The binder covered a mostly loop-built surface of a cupin type-2 domain-containing protein from Thermotogota. This patch combined a stretch rich in histidine and proline, a neighbouring proline-glycine loop and a glutamate on a helix. All structures and binding effects described here were predicted by computation, and none was measured.

Target sequence: MKIIVRKPDEVPVVRYDNPEKAWKVTKRVMVGEKEGARHFVTRVFTIEPGGYTPKHTHPWEHEILVIKGKGTVFTEEGDREVEPGTALFVPPGSVHQLSNRSDENFVFACVVPMEGET

Starting binder, a 91-residue helical minibinder: MERFKELRERALELARDDEKLEEALEVALEMLDWAEEYVANNPGLTADERYVLVGDSEPYVRYFRLRIRRWRREQRERRSGGRGGRRARRQ

Backbone model:
Amino acid sequence: MKIIVRKPDEVPVVRYDNPEKAWKVTKRVMVGEKEGARHFVTRVFTIEPGGYTPKHTHPWEHEILVIKGKGTVFTEEGDREVEPGTALFVPPGSVHQLSNRSDENFVFACVVPMEGET
Amino acid sequence: MERFKELRERALELARDDEKLEEALEVALEMLDWAEEYVANNPGLTADERYVLVGDSEPYVRYFRLRIRRWRREQRERRSGGRGGRRARRQ
Repeated sequence: MKIIVRKPDEVPVVRYDNPEKAWKVTKRVMVGEKEGARHFVTRVFTIEPGGYTPKHTHPWEHEILVIKGKGTVFTEEGDREVEPGTALFVPPGSVHQLSNRSDENFVFACVVPMEGET
Repeated sequence: MERFKELRERALELARDDEKLEEALEVALEMLDWAEEYVANNPGLTADERYVLVGDSEPYVRYFRLRIRRWRREQRERRSGGRGGRRARRQ
């Protein structure tokens, strides 16, 4: 097995533009099953100004690292503002949403278990 | 709604143990059944309310099925390959 190196401009972009689910969001699956990963998938998301992910719960966890811009994380204990270098752990079953209330792109890496990538 | 949250919490607790994933799946299926019946009997629900019930239940069922499949595969690999072996599969 070789070390796989992929840059963002080499990775297909999936766009989400449904206001009832994910709005103004793009996803890049940087490394995952196609590259031979067996446990984790690393995705990079970009949320444009005014965009958001679904407010939802699921049984897998997220590990998130903010790369660029500013975002807001909904938690049941209140919204949290996040900035580059901030790490988030979203436990199984936690209700969460990430959104961009700023005027610049909000970019973060998100690692999930293989069974959580869809 | 208390019932729905109780089922979710039960499924998550069971899923902490790989050997109980089939039980977790059974609870997740009960969650989904309960959610679908509730939505059918309450046509005035908002889109967000329907999503929290049915939209959030389906991923539990799918995820637990995938976890069970992976766990079973890993058990077979451990039995056939052993801890230290990565040997050819052919005789």

Each mutant was compared with its parent, the best design up to that point.

## Mutant 1: Y60E/L66K

Both mutations lay in the binder's third helix, where Tyr60 hydrogen-bonded to target Thr57 and rested on His58 and Pro59, and Leu66 touched target Glu115. The mutant ranked worse and was dropped. Glu60 reached only target Pro59, while Lys66 stayed against Glu115. Losing the aromatic ring may have mattered, though neither mutation was tested alone.

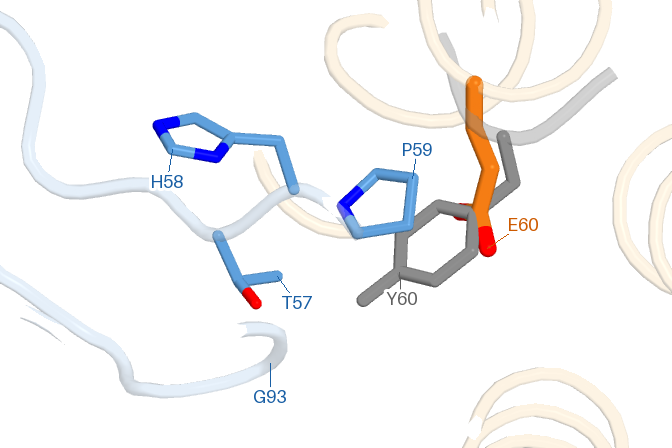
Y60E near target Thr57, His58 and Pro59, with the old side chain gray, the new one orange and target residues blue. Each close-up shows one of several predicted models, with close polar atoms joined by dashes; the description keeps to bonds found in a majority of the models.

## Mutant 2: D56S/Y60W

Binder Asp56 lay against target His56 and Thr57, one helical turn from Tyr60. Replacing both outperformed the parent in silico, and the pair was carried forward. Ser56 and the new Trp60 each hydrogen-bonded to the backbone of target Thr57, and the larger ring covered His58, Pro59 and Gly93. Binder Arg8 also bonded to the Gly93 backbone. Together, the small hydroxyl and broad indole probably fitted the loop more closely.

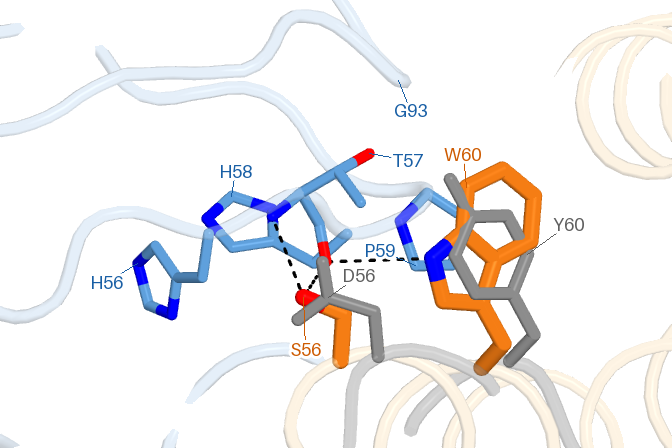
Y60W and D56S with target His56 through Pro59 and Gly93.

## Mutant 3: V52W/S56A

In the third helix, Val52 touched target Lys55 and Val95, and Ser56 bonded to the Thr57 backbone. Predicted affinity fell sharply, so the parent stayed. Trp52 touched only Lys55, Ala56 had no hydroxyl to offer, and Arg8 lost its bond to target Gly93. The missing hydrogen bonds, the added bulk or both could have been responsible.

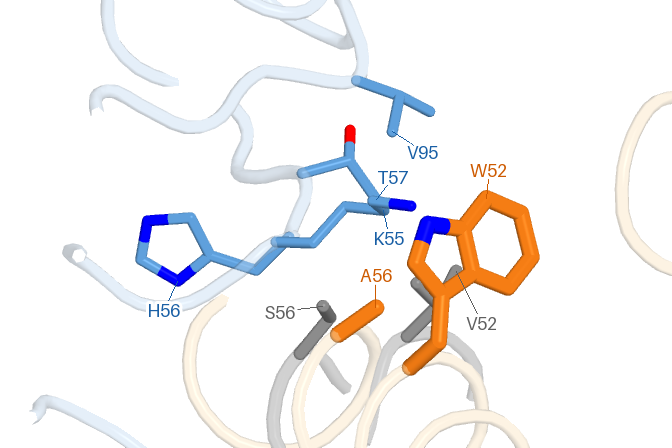
V52W and S56A beside target Lys55, His56, Thr57 and Val95.

## Mutant 4: D48N

Asp48, early in the third helix, formed a salt bridge with target Lys55. The mutation was predicted to be damaging and was discarded. Asn48 made no lasting contact with the target. Since the two side chains are similar in size, the lost charge was the likely cause.

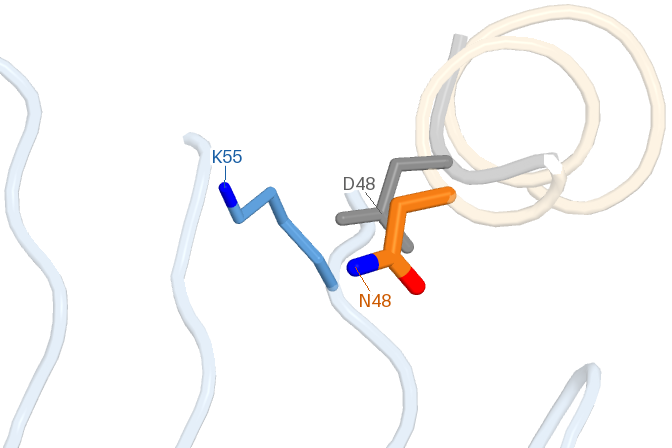
D48N next to target Lys55.

## Mutant 5: V52N/S56T

Binder Val52 and Ser56, which contacted target Lys55, Val95 and Thr57, were changed again. This pair underperformed badly in silico and was not kept. Both new residues only grazed the target, and binder Arg8 and Trp60 lost touch with Gly93. Threonine retained a hydroxyl but not the backbone bond, perhaps because its methyl group hindered the approach, although Asn52 may have shared the blame.

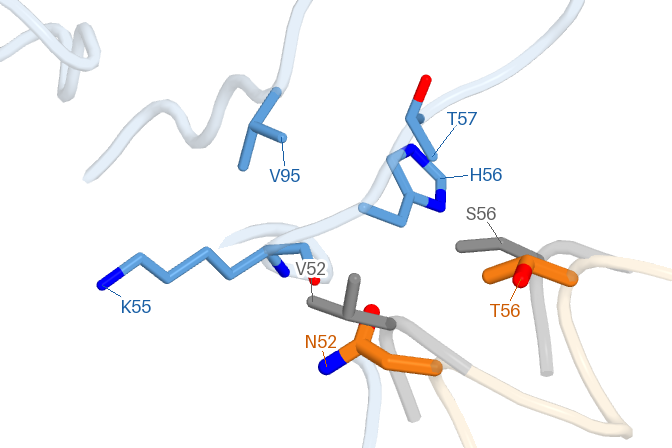
V52N and S56T near target Lys55, His56, Thr57 and Val95.

## Mutant 6: P59S

The binder's Pro59 sat within the third helix, against the target's Trp60. Serine here was predicted to be advantageous, and this mutant became the parent. Ser59 only brushed the target, while binder Phe4 gained a contact with Thr57. Proline lacks the backbone NH that a helix needs, so the benefit plausibly came from a more regular helix.

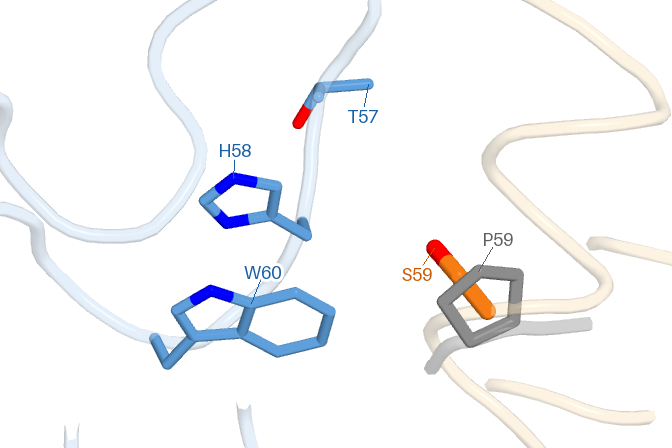
P59S with target Thr57, His58 and Trp60.

## Mutant 7: Y63H

Binder Tyr63, on the same helix, spanned target Pro59, Trp60 and Glu115. Histidine ranked worse and was rejected. It touched the same residues, but binder Leu66 lost its contact with Glu115 and Arg70 lost its salt bridge there. The smaller, more polar ring may have supported this end of the interface less well.

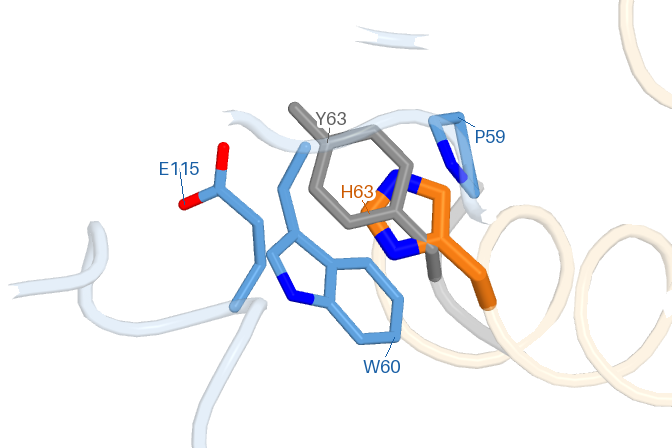
Y63H among target Pro59, Trp60 and Glu115.

## Mutant 8: R8D

From the binder's first helix, Arg8 lay on target Thr57 and hydrogen-bonded to the Gly93 backbone. The mutation was expected to hurt binding, so arginine remained. Asp8 scarcely reached Gly93, probably because it was short and could not donate a hydrogen bond to a backbone carbonyl.

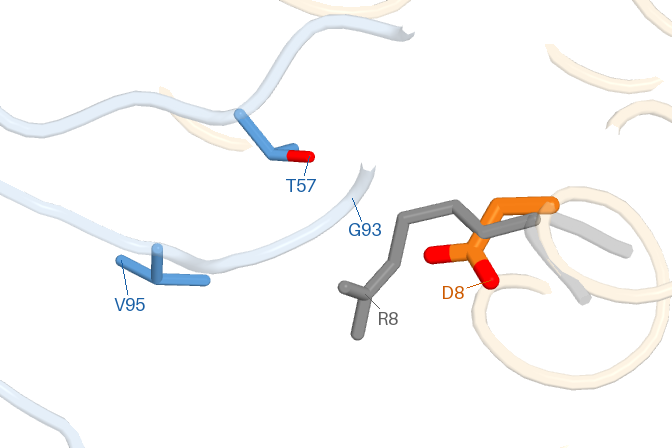
R8D near target Thr57, Gly93 and Val95.

## Mutant 9: S59I

Binder Ser59 made only glancing contact with target Thr57, His58 and Trp60. Isoleucine was predicted to be tolerated, with no clear gain, and serine was retained. Ile59 did settle against the target's Trp60. That such different side chains ranked alike suggested that removing proline had mattered more than the choice of replacement.

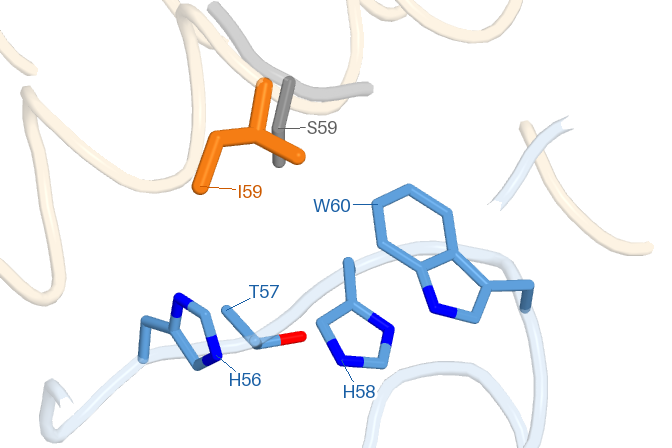
S59I with target His56, Thr57, His58 and Trp60.

## Mutant 10: F64R/L66H

In the third helix, Phe64 rested on target Pro59 and Leu66 on Glu115. Predicted affinity was much lower, and the parent stood. Arg64 still touched Pro59, but His66 hardly met Glu115, and binder Arg67 lost its contact there. Weaker nonpolar packing at either position could explain the decline.

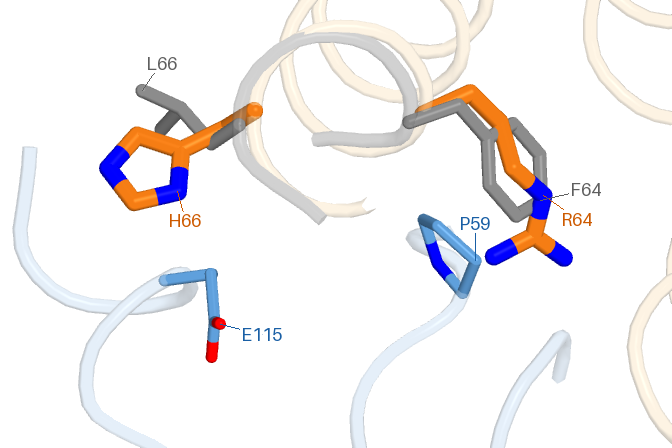
L66H and F64R with target Pro59 and Glu115.

## Mutant 11: V52Q

In this parent, binder Val52 leaned on target Lys55. Glutamine left the ranking essentially unchanged and was not adopted. Gln52 only skimmed target Lys55, Thr57 and Val95, so close packing here seemed dispensable. This hinted that position 56 had driven the losses in mutants 3 and 5, though tryptophan or asparagine at 52 could have carried its own cost.

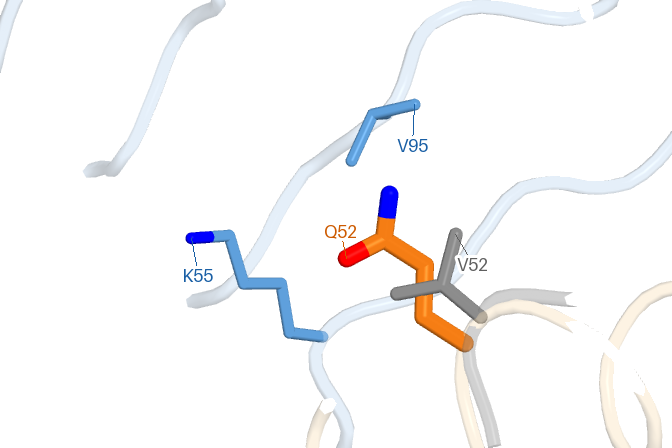
V52Q beside target Lys55 and Val95.

## Mutant 12: F4N/L12E

On the first helix, Phe4 touched target Thr57, and Leu12 lay against target Pro59 and Pro92. The mutant ranked far worse and was abandoned. No reliable bound arrangement emerged, so its contacts could not be read. Placing a charge against the nonpolar proline rings was one plausible cause, and losing the phenyl ring another.

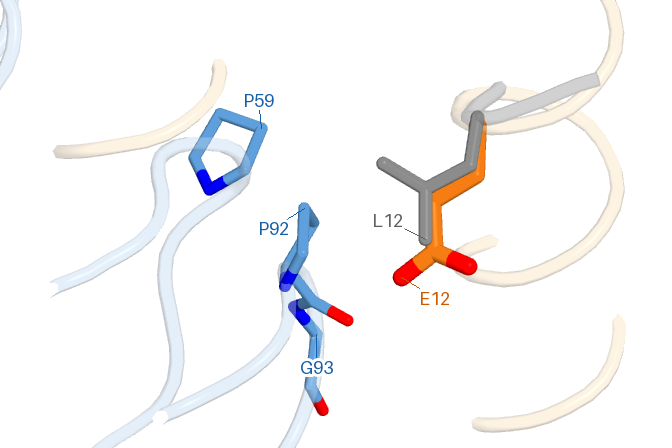
L12E near target Pro59, Pro92 and Gly93.

## Mutant 13: S56L/R70K

Binder Ser56 bonded to the target's Thr57 backbone, and Arg70, farther along the third helix, formed a salt bridge with target Glu115. These mutations were predicted to be severely damaging and were set aside. The complex could not be modelled with confidence, leaving the cause open. Leucine adds bulk and removes the hydroxyl, whereas lysine keeps arginine's charge with less reach.

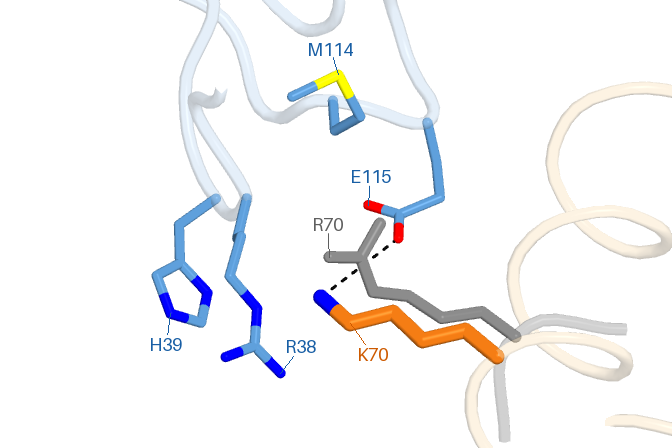
R70K with target Arg38, His39, Met114 and Glu115.

## Mutant 14: L12Q/Y63N

Binder Leu12 and Tyr63 shared target Pro59, with the leucine also touching Pro92 and the tyrosine Trp60 and Glu115. The mutant underperformed by a wide margin in silico, leaving the parent in place. Gln12 and Asn63 gained hydrogen bonds to the backbones of target Pro92 and Glu115, respectively, but Gln12 left Pro59, and binder Phe4 and Leu66 lost their contacts. The new bonds apparently could not make up for the lost nonpolar surface.

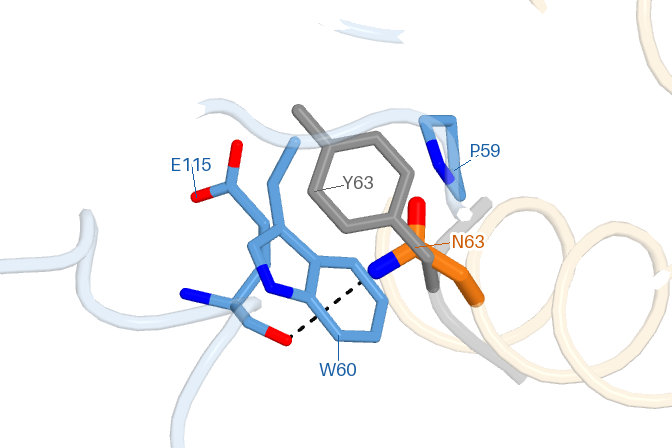
Y63N against target Pro59, Trp60 and Glu115.

## Mutant 15: F64E/L66H

Binder Phe64, on target Pro59, and Leu66, on Glu115, were again replaced together. The pair was expected to hurt binding greatly and went no further. Glu64 made little contact with Pro59, while His66 touched target Glu115 and Thr118. A carboxylate probably suited the proline poorly, but L66H was also present in mutant 10 and could have accounted for both losses.

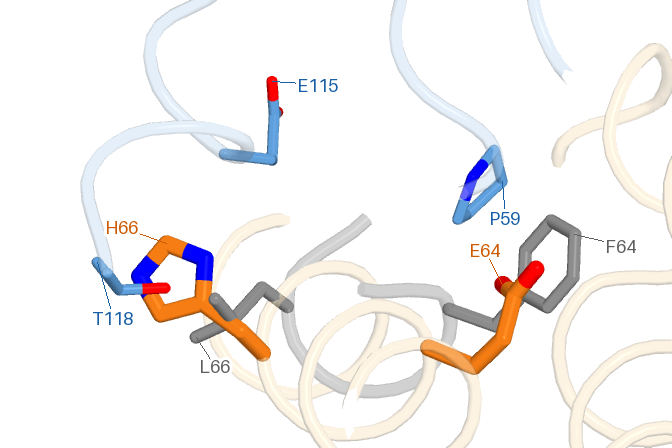
L66H and F64E near target Pro59, Glu115 and Thr118.

## Mutant 16: W34F/F64Y

Trp34, in the binder's second helix, had no persistent target contact, while Phe64 lay on target Pro59. Predicted affinity was higher, and both mutations were kept. Phe34 also stayed off the target, and Tyr64 preserved the ring contact with Pro59. Binder Ser59 gained a contact with target Trp60, and Phe4 lost its contact with Thr57. These shifts did not clearly explain the gain or show which mutation supplied it.

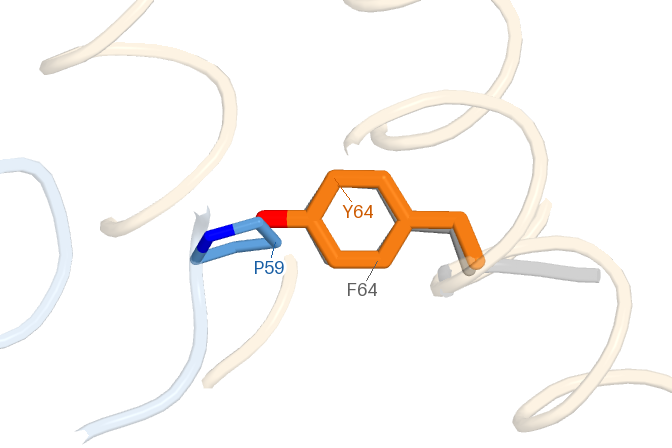
F64Y beside target Pro59.

## The best design and what the target favors

Mutant 16 was the best overall, carrying W34F/D56S/P59S/Y60W/F64Y. It ranked far better than the starting binder, with a confidently predicted interface.

Final sequence: MERFKELRERALELARDDEKLEEALEVALEMLDFAEEYVANNPGLTADERYVLVGSSESWVRYYRLRIRRWRREQRERRSGGRGGRRARRQ

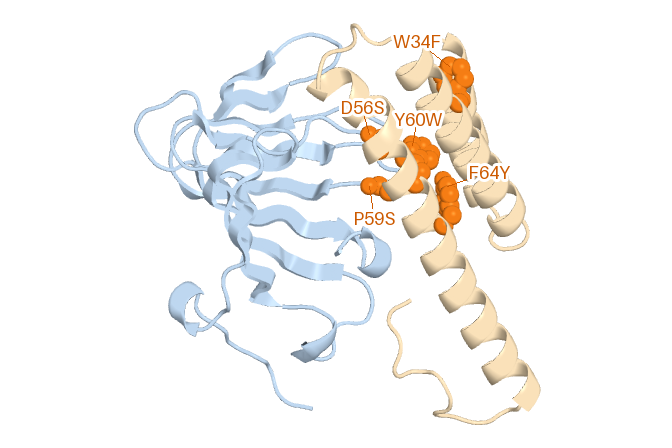
The whole final complex, with the target pale blue, the binder pale orange and side chains that differ from the start as orange spheres.

The predictions favored a nonpolar, largely aromatic cover for target Pro59, supplied by binder Leu12, Trp60, Tyr63 and Tyr64. They also favored hydrogen-bond donors aimed at the target's loop backbone: Ser56 and Trp60 to Thr57, and the long Arg8 to Gly93. Around target Glu115, the best design kept Leu66, Arg67 and the salt bridge from Arg70. An acid at binder position 48 was preferred near target Lys55, although that salt bridge was absent from the final model.

There was some freedom at binder position 52, which accepted valine or glutamine, and at 59, where serine or isoleucine served and proline was best avoided. The predictions argued against an acid at binder position 8 and a smaller polar side chain at 63. They also disfavored charges at 12, 60 or 64, histidine or lysine at 66, and alanine, threonine or leucine at 56, although that evidence came only from paired mutations.